# Covering a Greasy Patch Edged with Charge: A Minibinder Against a DUF4252 Domain

The target is a DUF4252 domain-containing protein from Flavobacterium. The site to be covered sets a mixed chemical problem. Its middle is oily, built from helix and strand residues that would rather be buried than wetted. Around that middle lie acidic, basic and amide side chains that lose water when covered and need something in return. A binder has to fill the first region and satisfy the second.

Nothing here is measured: the structures are computed, and each reported effect rests on how a structure prediction model scores the interface.

Target sequence: MKSIIAFLLITTFSIAQSVDDLKRDSKSMYDASYNMDFEKVLDFTYPKIFEVVSKEVLLKSMDEAFQNDVLRIRLVFPDPKFSFSEIKKIENKTFCVITYNSAMRIIFEEPLSTEQITQMTNTFTENMKNKKVTFEKSRNGFYLEGEEIMIAVTDELTNNVWKFINYDRSQSRIFEMIFNESIKKELGLN

Starting binder, a 66-residue minibinder: MTKEKLTQALLRILQVFALGNVYKDDDGVFLQVSLDGKKQIALVKSADDEPFDEDKVNFKIVKEID

In the starting model, the binder's helix 1 lies over the oily middle. Ile13 meets target Leu71, Ile73, Ile106 and Phe124, while Phe17 meets Phe66, Ile73, Met104 and Met128. The loop after the helix and the first two strands cover the edge near target Gln171 and Arg173. Each candidate below changes the running best, and its replacements are carried forward only if predicted binding improves.

## 1. R12E + F17V

With R12E + F17V, both on helix 1, predicted binding is weaker, and the running best stands. Arg12 packs on target Glu64 and Ala65 and forms a salt bridge with Glu64; Glu12 sets a like charge there instead. Phe17 spans Phe66, Ile73, Met104 and Met128, whereas Val17 keeps only the two methionines. Lost charge pairing and lost bulk could each contribute, and the pair cannot be separated.

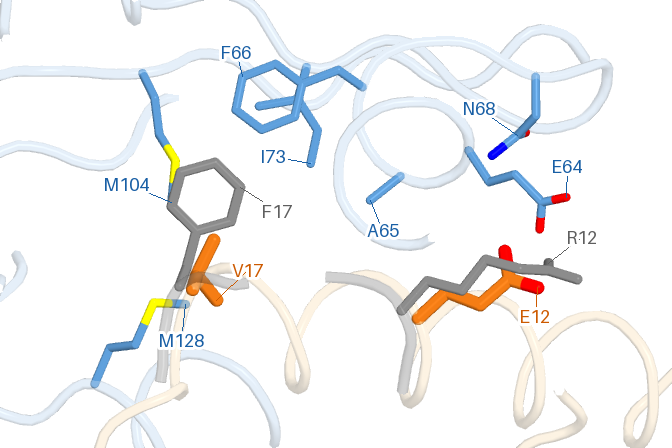
R12E + F17V with target residues including Glu64, Phe66, Ile73 and Met104; the old side chains are gray, the new ones orange and the target's residues blue. Only one of the repeated predictions is pictured each time, with dashes for its possible hydrogen bonds; only those that persist from model to model count as bonds in the text.

## 2. A18S + I41V

A18S + I41V joins a loop position to one on strand 3, and predicted affinity is essentially unchanged. The running best is kept. Ala18 only grazes target Asn127; Ser18 hydrogen-bonds to Gln171. Residue 41 has no lasting target contact as either Ile or Val. The new polar contact probably gains little because it also costs water.

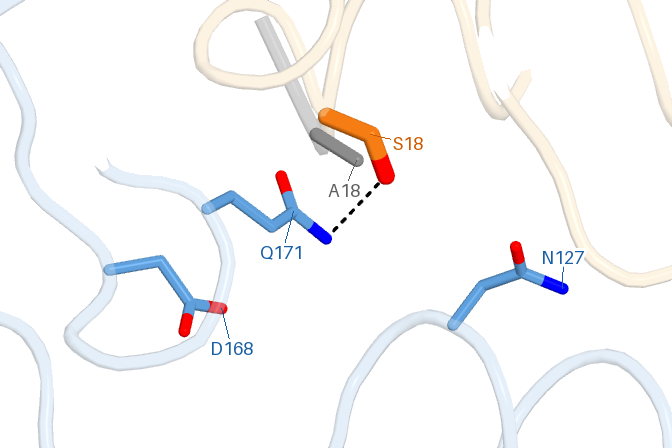
A18S beside target Asn127, Asp168 and Gln171.

## 3. Y23V + K45Y

The next candidate carries Y23V on strand 1 and K45Y on strand 3. Its predicted binding matches that of the running best, which stays in place. Tyr23 packs on target Arg173, and so does the smaller Val23. Lys45 hardly meets target Val57, while Tyr45 packs against it. Binder residues Gln15, Gly20 and Val22 also gain contacts, with Ser61, Gln171 and Ile174 respectively. Why these additions bring no predicted benefit is not evident from the contacts.

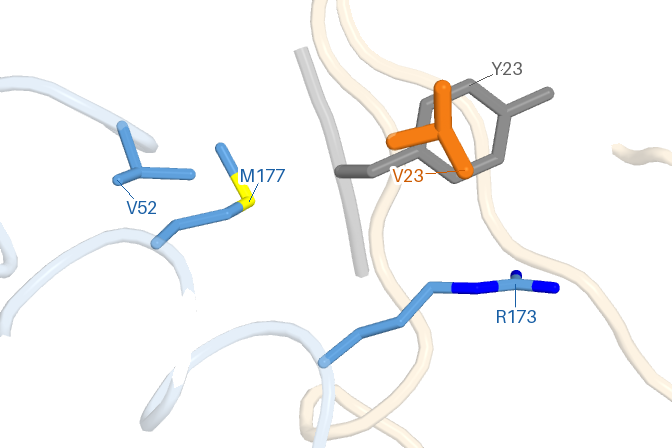
Y23V near target Val52, Arg173 and Met177.

## 4. N21K + F52L

N21K + F52L changes two binder loops, and predicted affinity decreases. Neither replacement is carried forward. Asn21 packs on target Gln171 and hydrogen-bonds to it; Lys21 packs on Gln171 and Asn127 without that bond. Phe52 covers Glu56, Val57 and Lys60, but Leu52 has no lasting target contact. The loss of the aromatic ring's broad surface may matter, though the two effects remain entangled.

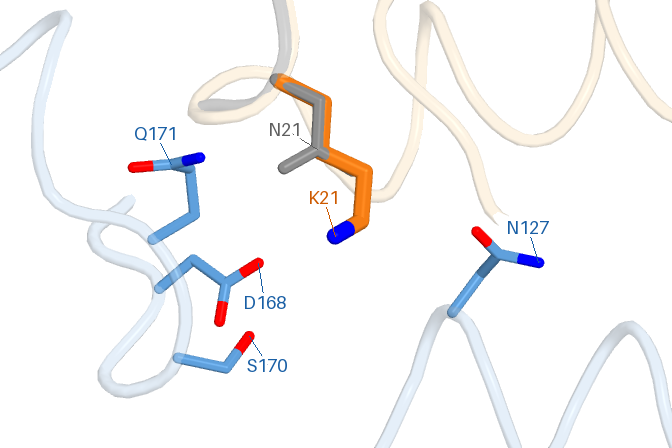
N21K with target Asn127, Asp168, Ser170 and Gln171.

## 5. K5W + V44A

For K5W on helix 1 with V44A on strand 3, predicted binding is far weaker, so the running best remains. Both Lys5 and Trp5 pack on target Val70. Val44 lightly touches target Val57, and Ala44 loses even that. Nearby, binder Met1 and Ala9 come away from Val70, and Arg12 no longer packs on Glu64. A bulky indole may crowd its neighbors, but the combined change does not prove it.

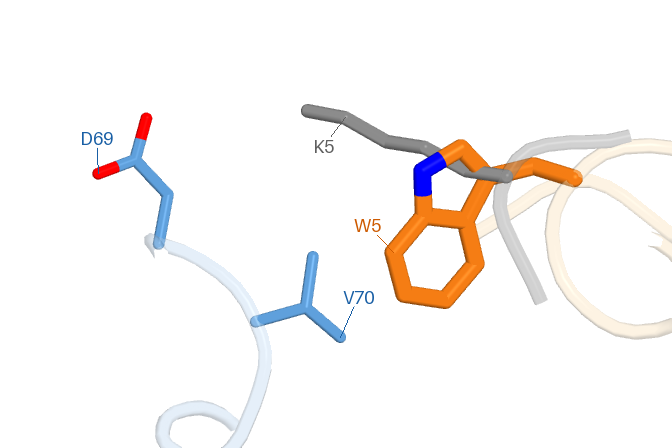
K5W beside target Asp69 and Val70.

## 6. V33G + D55Y

V33G sits on strand 2 and D55Y in a loop; together they make predicted binding far weaker, and the running best is retained. Residue 33 only brushes target Asn127, before and after. Asp55 has slight contact with target Lys60, whereas Tyr55 makes a backbone hydrogen bond to it. Binder Phe52 loses its packing on target Val57. These contacts hardly account for so large a drop; glycine's flexibility may unsettle the strand.

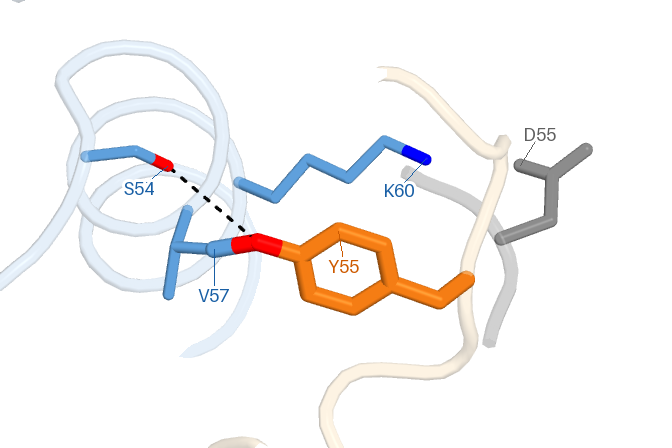
D55Y near target Ser54, Val57 and Lys60, with the old binder laid onto the new pose.

## 7. Q32F + D55K

Q32F on strand 2 and D55K in the loop leave predicted affinity about level, and the running best does not change. Gln32 hydrogen-bonds to target Arg173; Phe32 packs on it instead. Lys55 lacks even the faint contact Asp55 has with Lys60. Binder Asn21 gains a hydrogen bond to Arg173, while Tyr23 shifts its packing from Arg173 to Met177. An aromatic face can suit an arginine, which may offset the lost hydrogen bond.

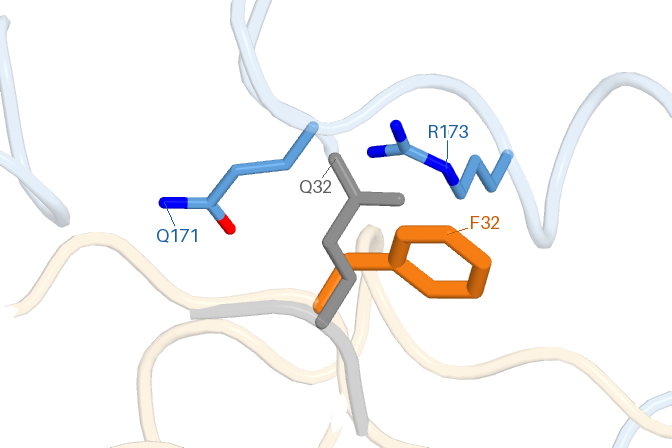
Q32F with target Gln171 and Arg173.

## 8. V29I + D36K

In this candidate, V29I on strand 2 accompanies D36K in a loop. Predicted binding is much the same, and the running best carries on. Val29 skims target Val52 and Val53; Ile29 packs properly on Val53. Asp36 lightly touches Gln119, and Lys36 reaches Glu126 as well, just as lightly. The extra methylene probably adds too little buried surface to register.

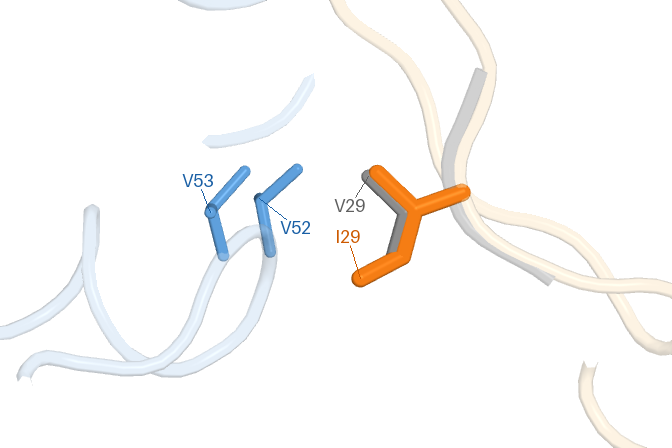
V29I near target Val52 and Val53.

## 9. L19M + N21S

L19M + N21S alters the loop after helix 1, and predicted affinity increases. Both replacements are carried forward into a new running best. Leu19 packs on target Ile49 and Ile174; Met19 keeps Ile174, leaves Ile49, and reaches Val53 and Leu58. Ser21 still packs on Gln171 but lacks Asn21's hydrogen bond. Methionine's long, flexible, nonpolar chain plausibly suits this oily pocket, though neither change is tested alone.

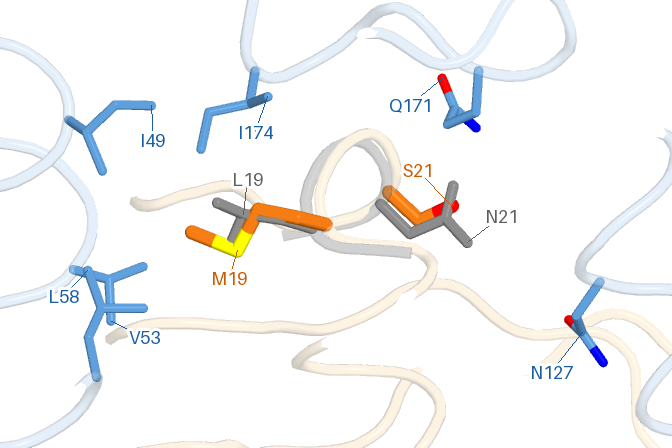
L19M + N21S with target Val53, Leu58, Gln171 and Ile174 among the residues drawn.

## 10. M1A + I13L

M1A, at the start of the chain, is paired with I13L on helix 1. Predicted binding holds steady, and the running best from candidate 9 stays. Met1 packs on target Val70 and Phe108; Ala1 instead makes a backbone hydrogen bond to Glu110. Leu13 keeps Ile73, Ile106 and Phe124 but drops Leu71, which binder Ala9 picks up. Lys5 loses Val70. Leucine and isoleucine are similar in size and oiliness, which may explain the tolerance at position 13.

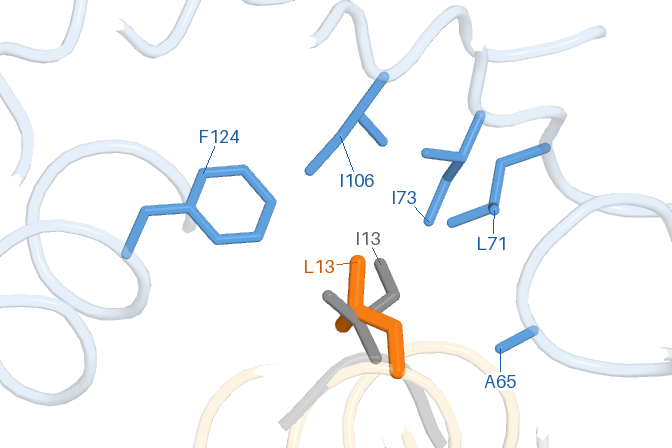
I13L among target Ala65, Leu71, Ile73, Ile106 and Phe124.

## 11. G20Q + L35R

The pair G20Q, in the loop, and L35R, on strand 2, makes predicted binding weaker. The running best is unaltered. Gly20 shares backbone hydrogen bonds with target Arg173 and Ile174. Gln20's side chain instead bonds to the backbone of Asn166, Ile174 and Phe175, and packs on residues including Asp168 and Ser172. Leu35 barely meets Thr123 and Glu126; Arg35 makes a backbone hydrogen bond to Glu126, while binder Ser34 loses its contacts there. One possible cost is fitting a large side chain where glycine had none.

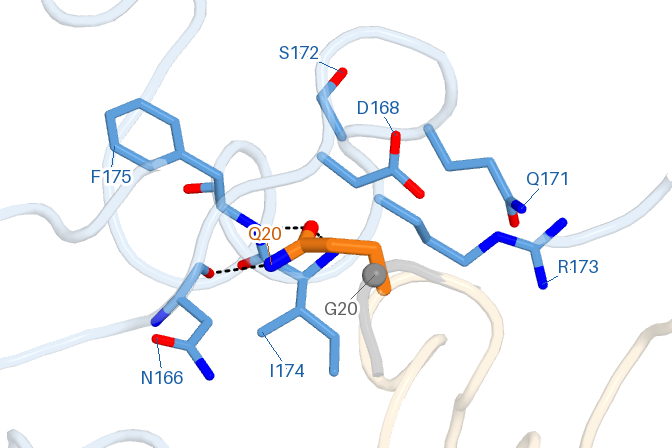
G20Q with target residues including Asn166, Asp168, Ile174 and Phe175.

## 12. L6M + Q15F

L6M + Q15F places two replacements on helix 1, and predicted binding is stronger. Both join L19M + N21S in the running best. Leu6 packs on target Met120; Met6 adds Gln116 and Gln119. Gln15 hydrogen-bonds to Ser61, whereas Phe15 packs on Ser61, Val53 and Val57. Elsewhere, binder Val57 leaves target Lys60. Greater nonpolar coverage is a reasonable explanation, but the share owed to each replacement is unknown.

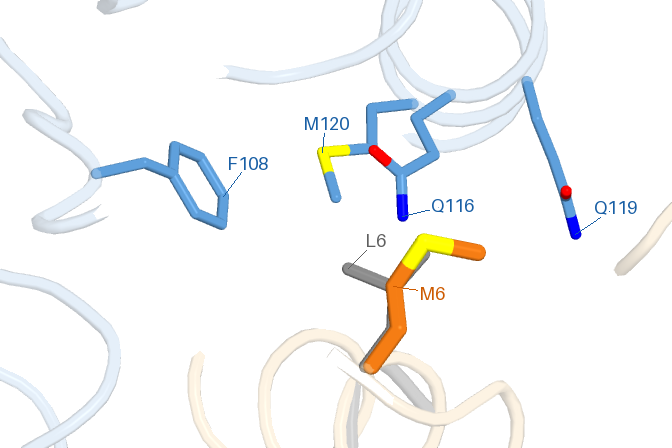
L6M near target Phe108, Gln116, Gln119 and Met120.

## 13. A9L + A18S

With A9L on helix 1 and A18S in the loop, predicted affinity barely moves, and the running best persists. Ala9 grazes target Val70 and Leu71; Leu9 packs on both. Ser18 touches Asn127 and Met128 only lightly. Binder Arg12 regains its salt bridge with Glu64, and Phe15 reaches Leu58. However, Ile13 leaves Leu71, and Met19 leaves Val53 and Ile174. The added bulk may simply trade one set of oily contacts for another.

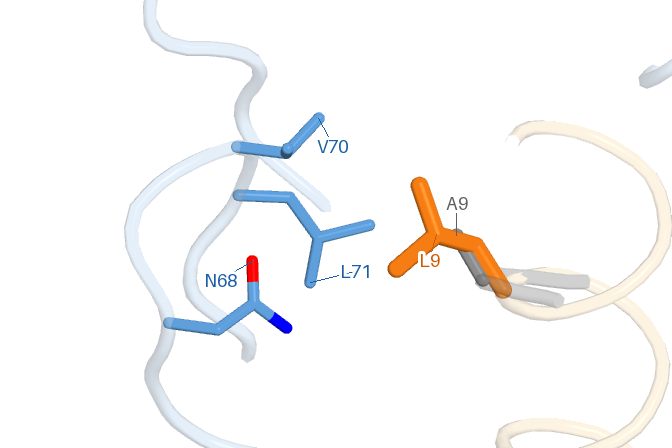
A9L with target Asn68, Val70 and Leu71.

## 14. Q32M + D55N

Q32M on strand 2 and D55N in the loop produce no clear change in predicted binding, so the running best continues. Gln32 hydrogen-bonds to target Arg173, while Met32 scarcely touches it. Asp55 has faint contact with Glu64; Asn55 has equally faint contact with Glu64 and Lys60. The hydrogen bond at position 32 may be worth little once the cost of removing water is counted.

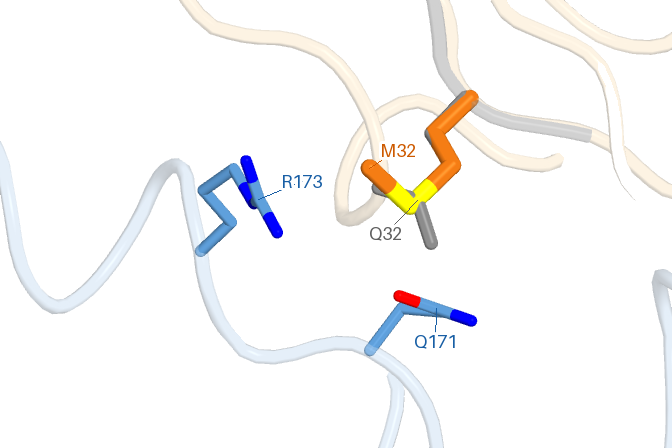
Q32M beside target Gln171 and Arg173.

## 15. S34H + D36E

S34H on strand 2, together with D36E in the following loop, gives predicted affinity on a par with the running best, which is kept. Ser34 hydrogen-bonds to target Glu126 and packs on it; His34 retains only the packing. Both make a backbone hydrogen bond to Asn127. Glu36 loses Asp36's light touches on Gln119 and Glu126, and Gly37 loses its backbone bond to Glu126. In apparent compensation, binder Arg12 forms a salt bridge with Glu64, and binder Val57 makes a backbone hydrogen bond to the same residue.

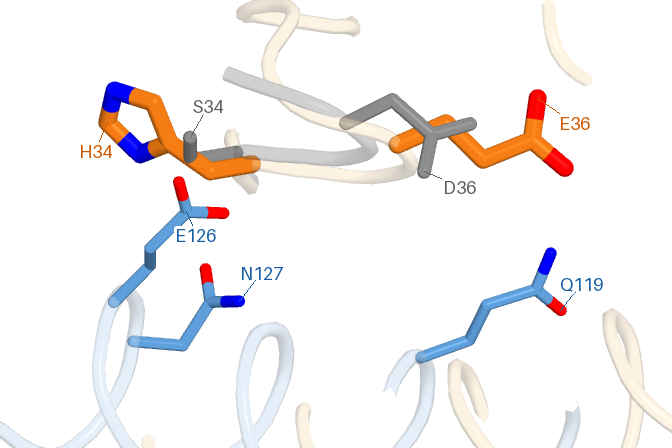
S34H + D36E with target Gln119, Glu126 and Asn127.

## The final design

The overall best is candidate 12, which carries L6M + Q15F + L19M + N21S. Its predicted binding is far stronger than the starting binder's, and its modelled interface is confident.

Final binder sequence: MTKEKMTQALLRILFVFAMGSVYKDDDGVFLQVSLDGKKQIALVKSADDEPFDEDKVNFKIVKEID

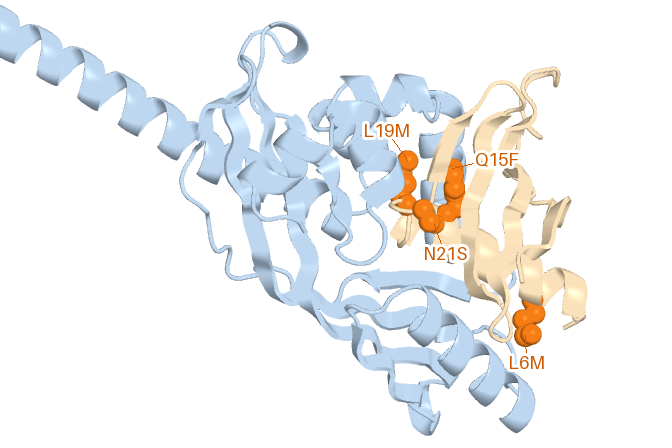
The whole final complex, with the target pale blue, the binder pale orange and the side chains that differ from the start shown as orange spheres.

## What this target wants from a binder

The predictions favor a helix with a continuous nonpolar face. Positions 6, 10, 13, 15 and 17 carry much of it, and position 19 extends it into the loop. Methionine at 6 and 19 and phenylalanine at 15 belong to the improved pairs. Position 13 accepts isoleucine or leucine. Phenylalanine looks preferable at 17, since the smaller valine gives up contacts in a weaker pair.

At the rim, position 12 should probably be positive, facing target Glu64. Glycine at 20 and a small serine at 21 are the favored loop choices, while phenylalanine at 52 offers surface that leucine does not. Positions 18, 23, 29, 32 and 34 tolerate the changes tried, so a single polar contact there seems a poor place to look for large gains.

What to avoid, with the doubt that paired replacements leave, is acid at 12, tryptophan at 5, glycine at 33 and a bulky side chain at 20. More contacts alone are no guarantee: several candidates gain them without any predicted benefit.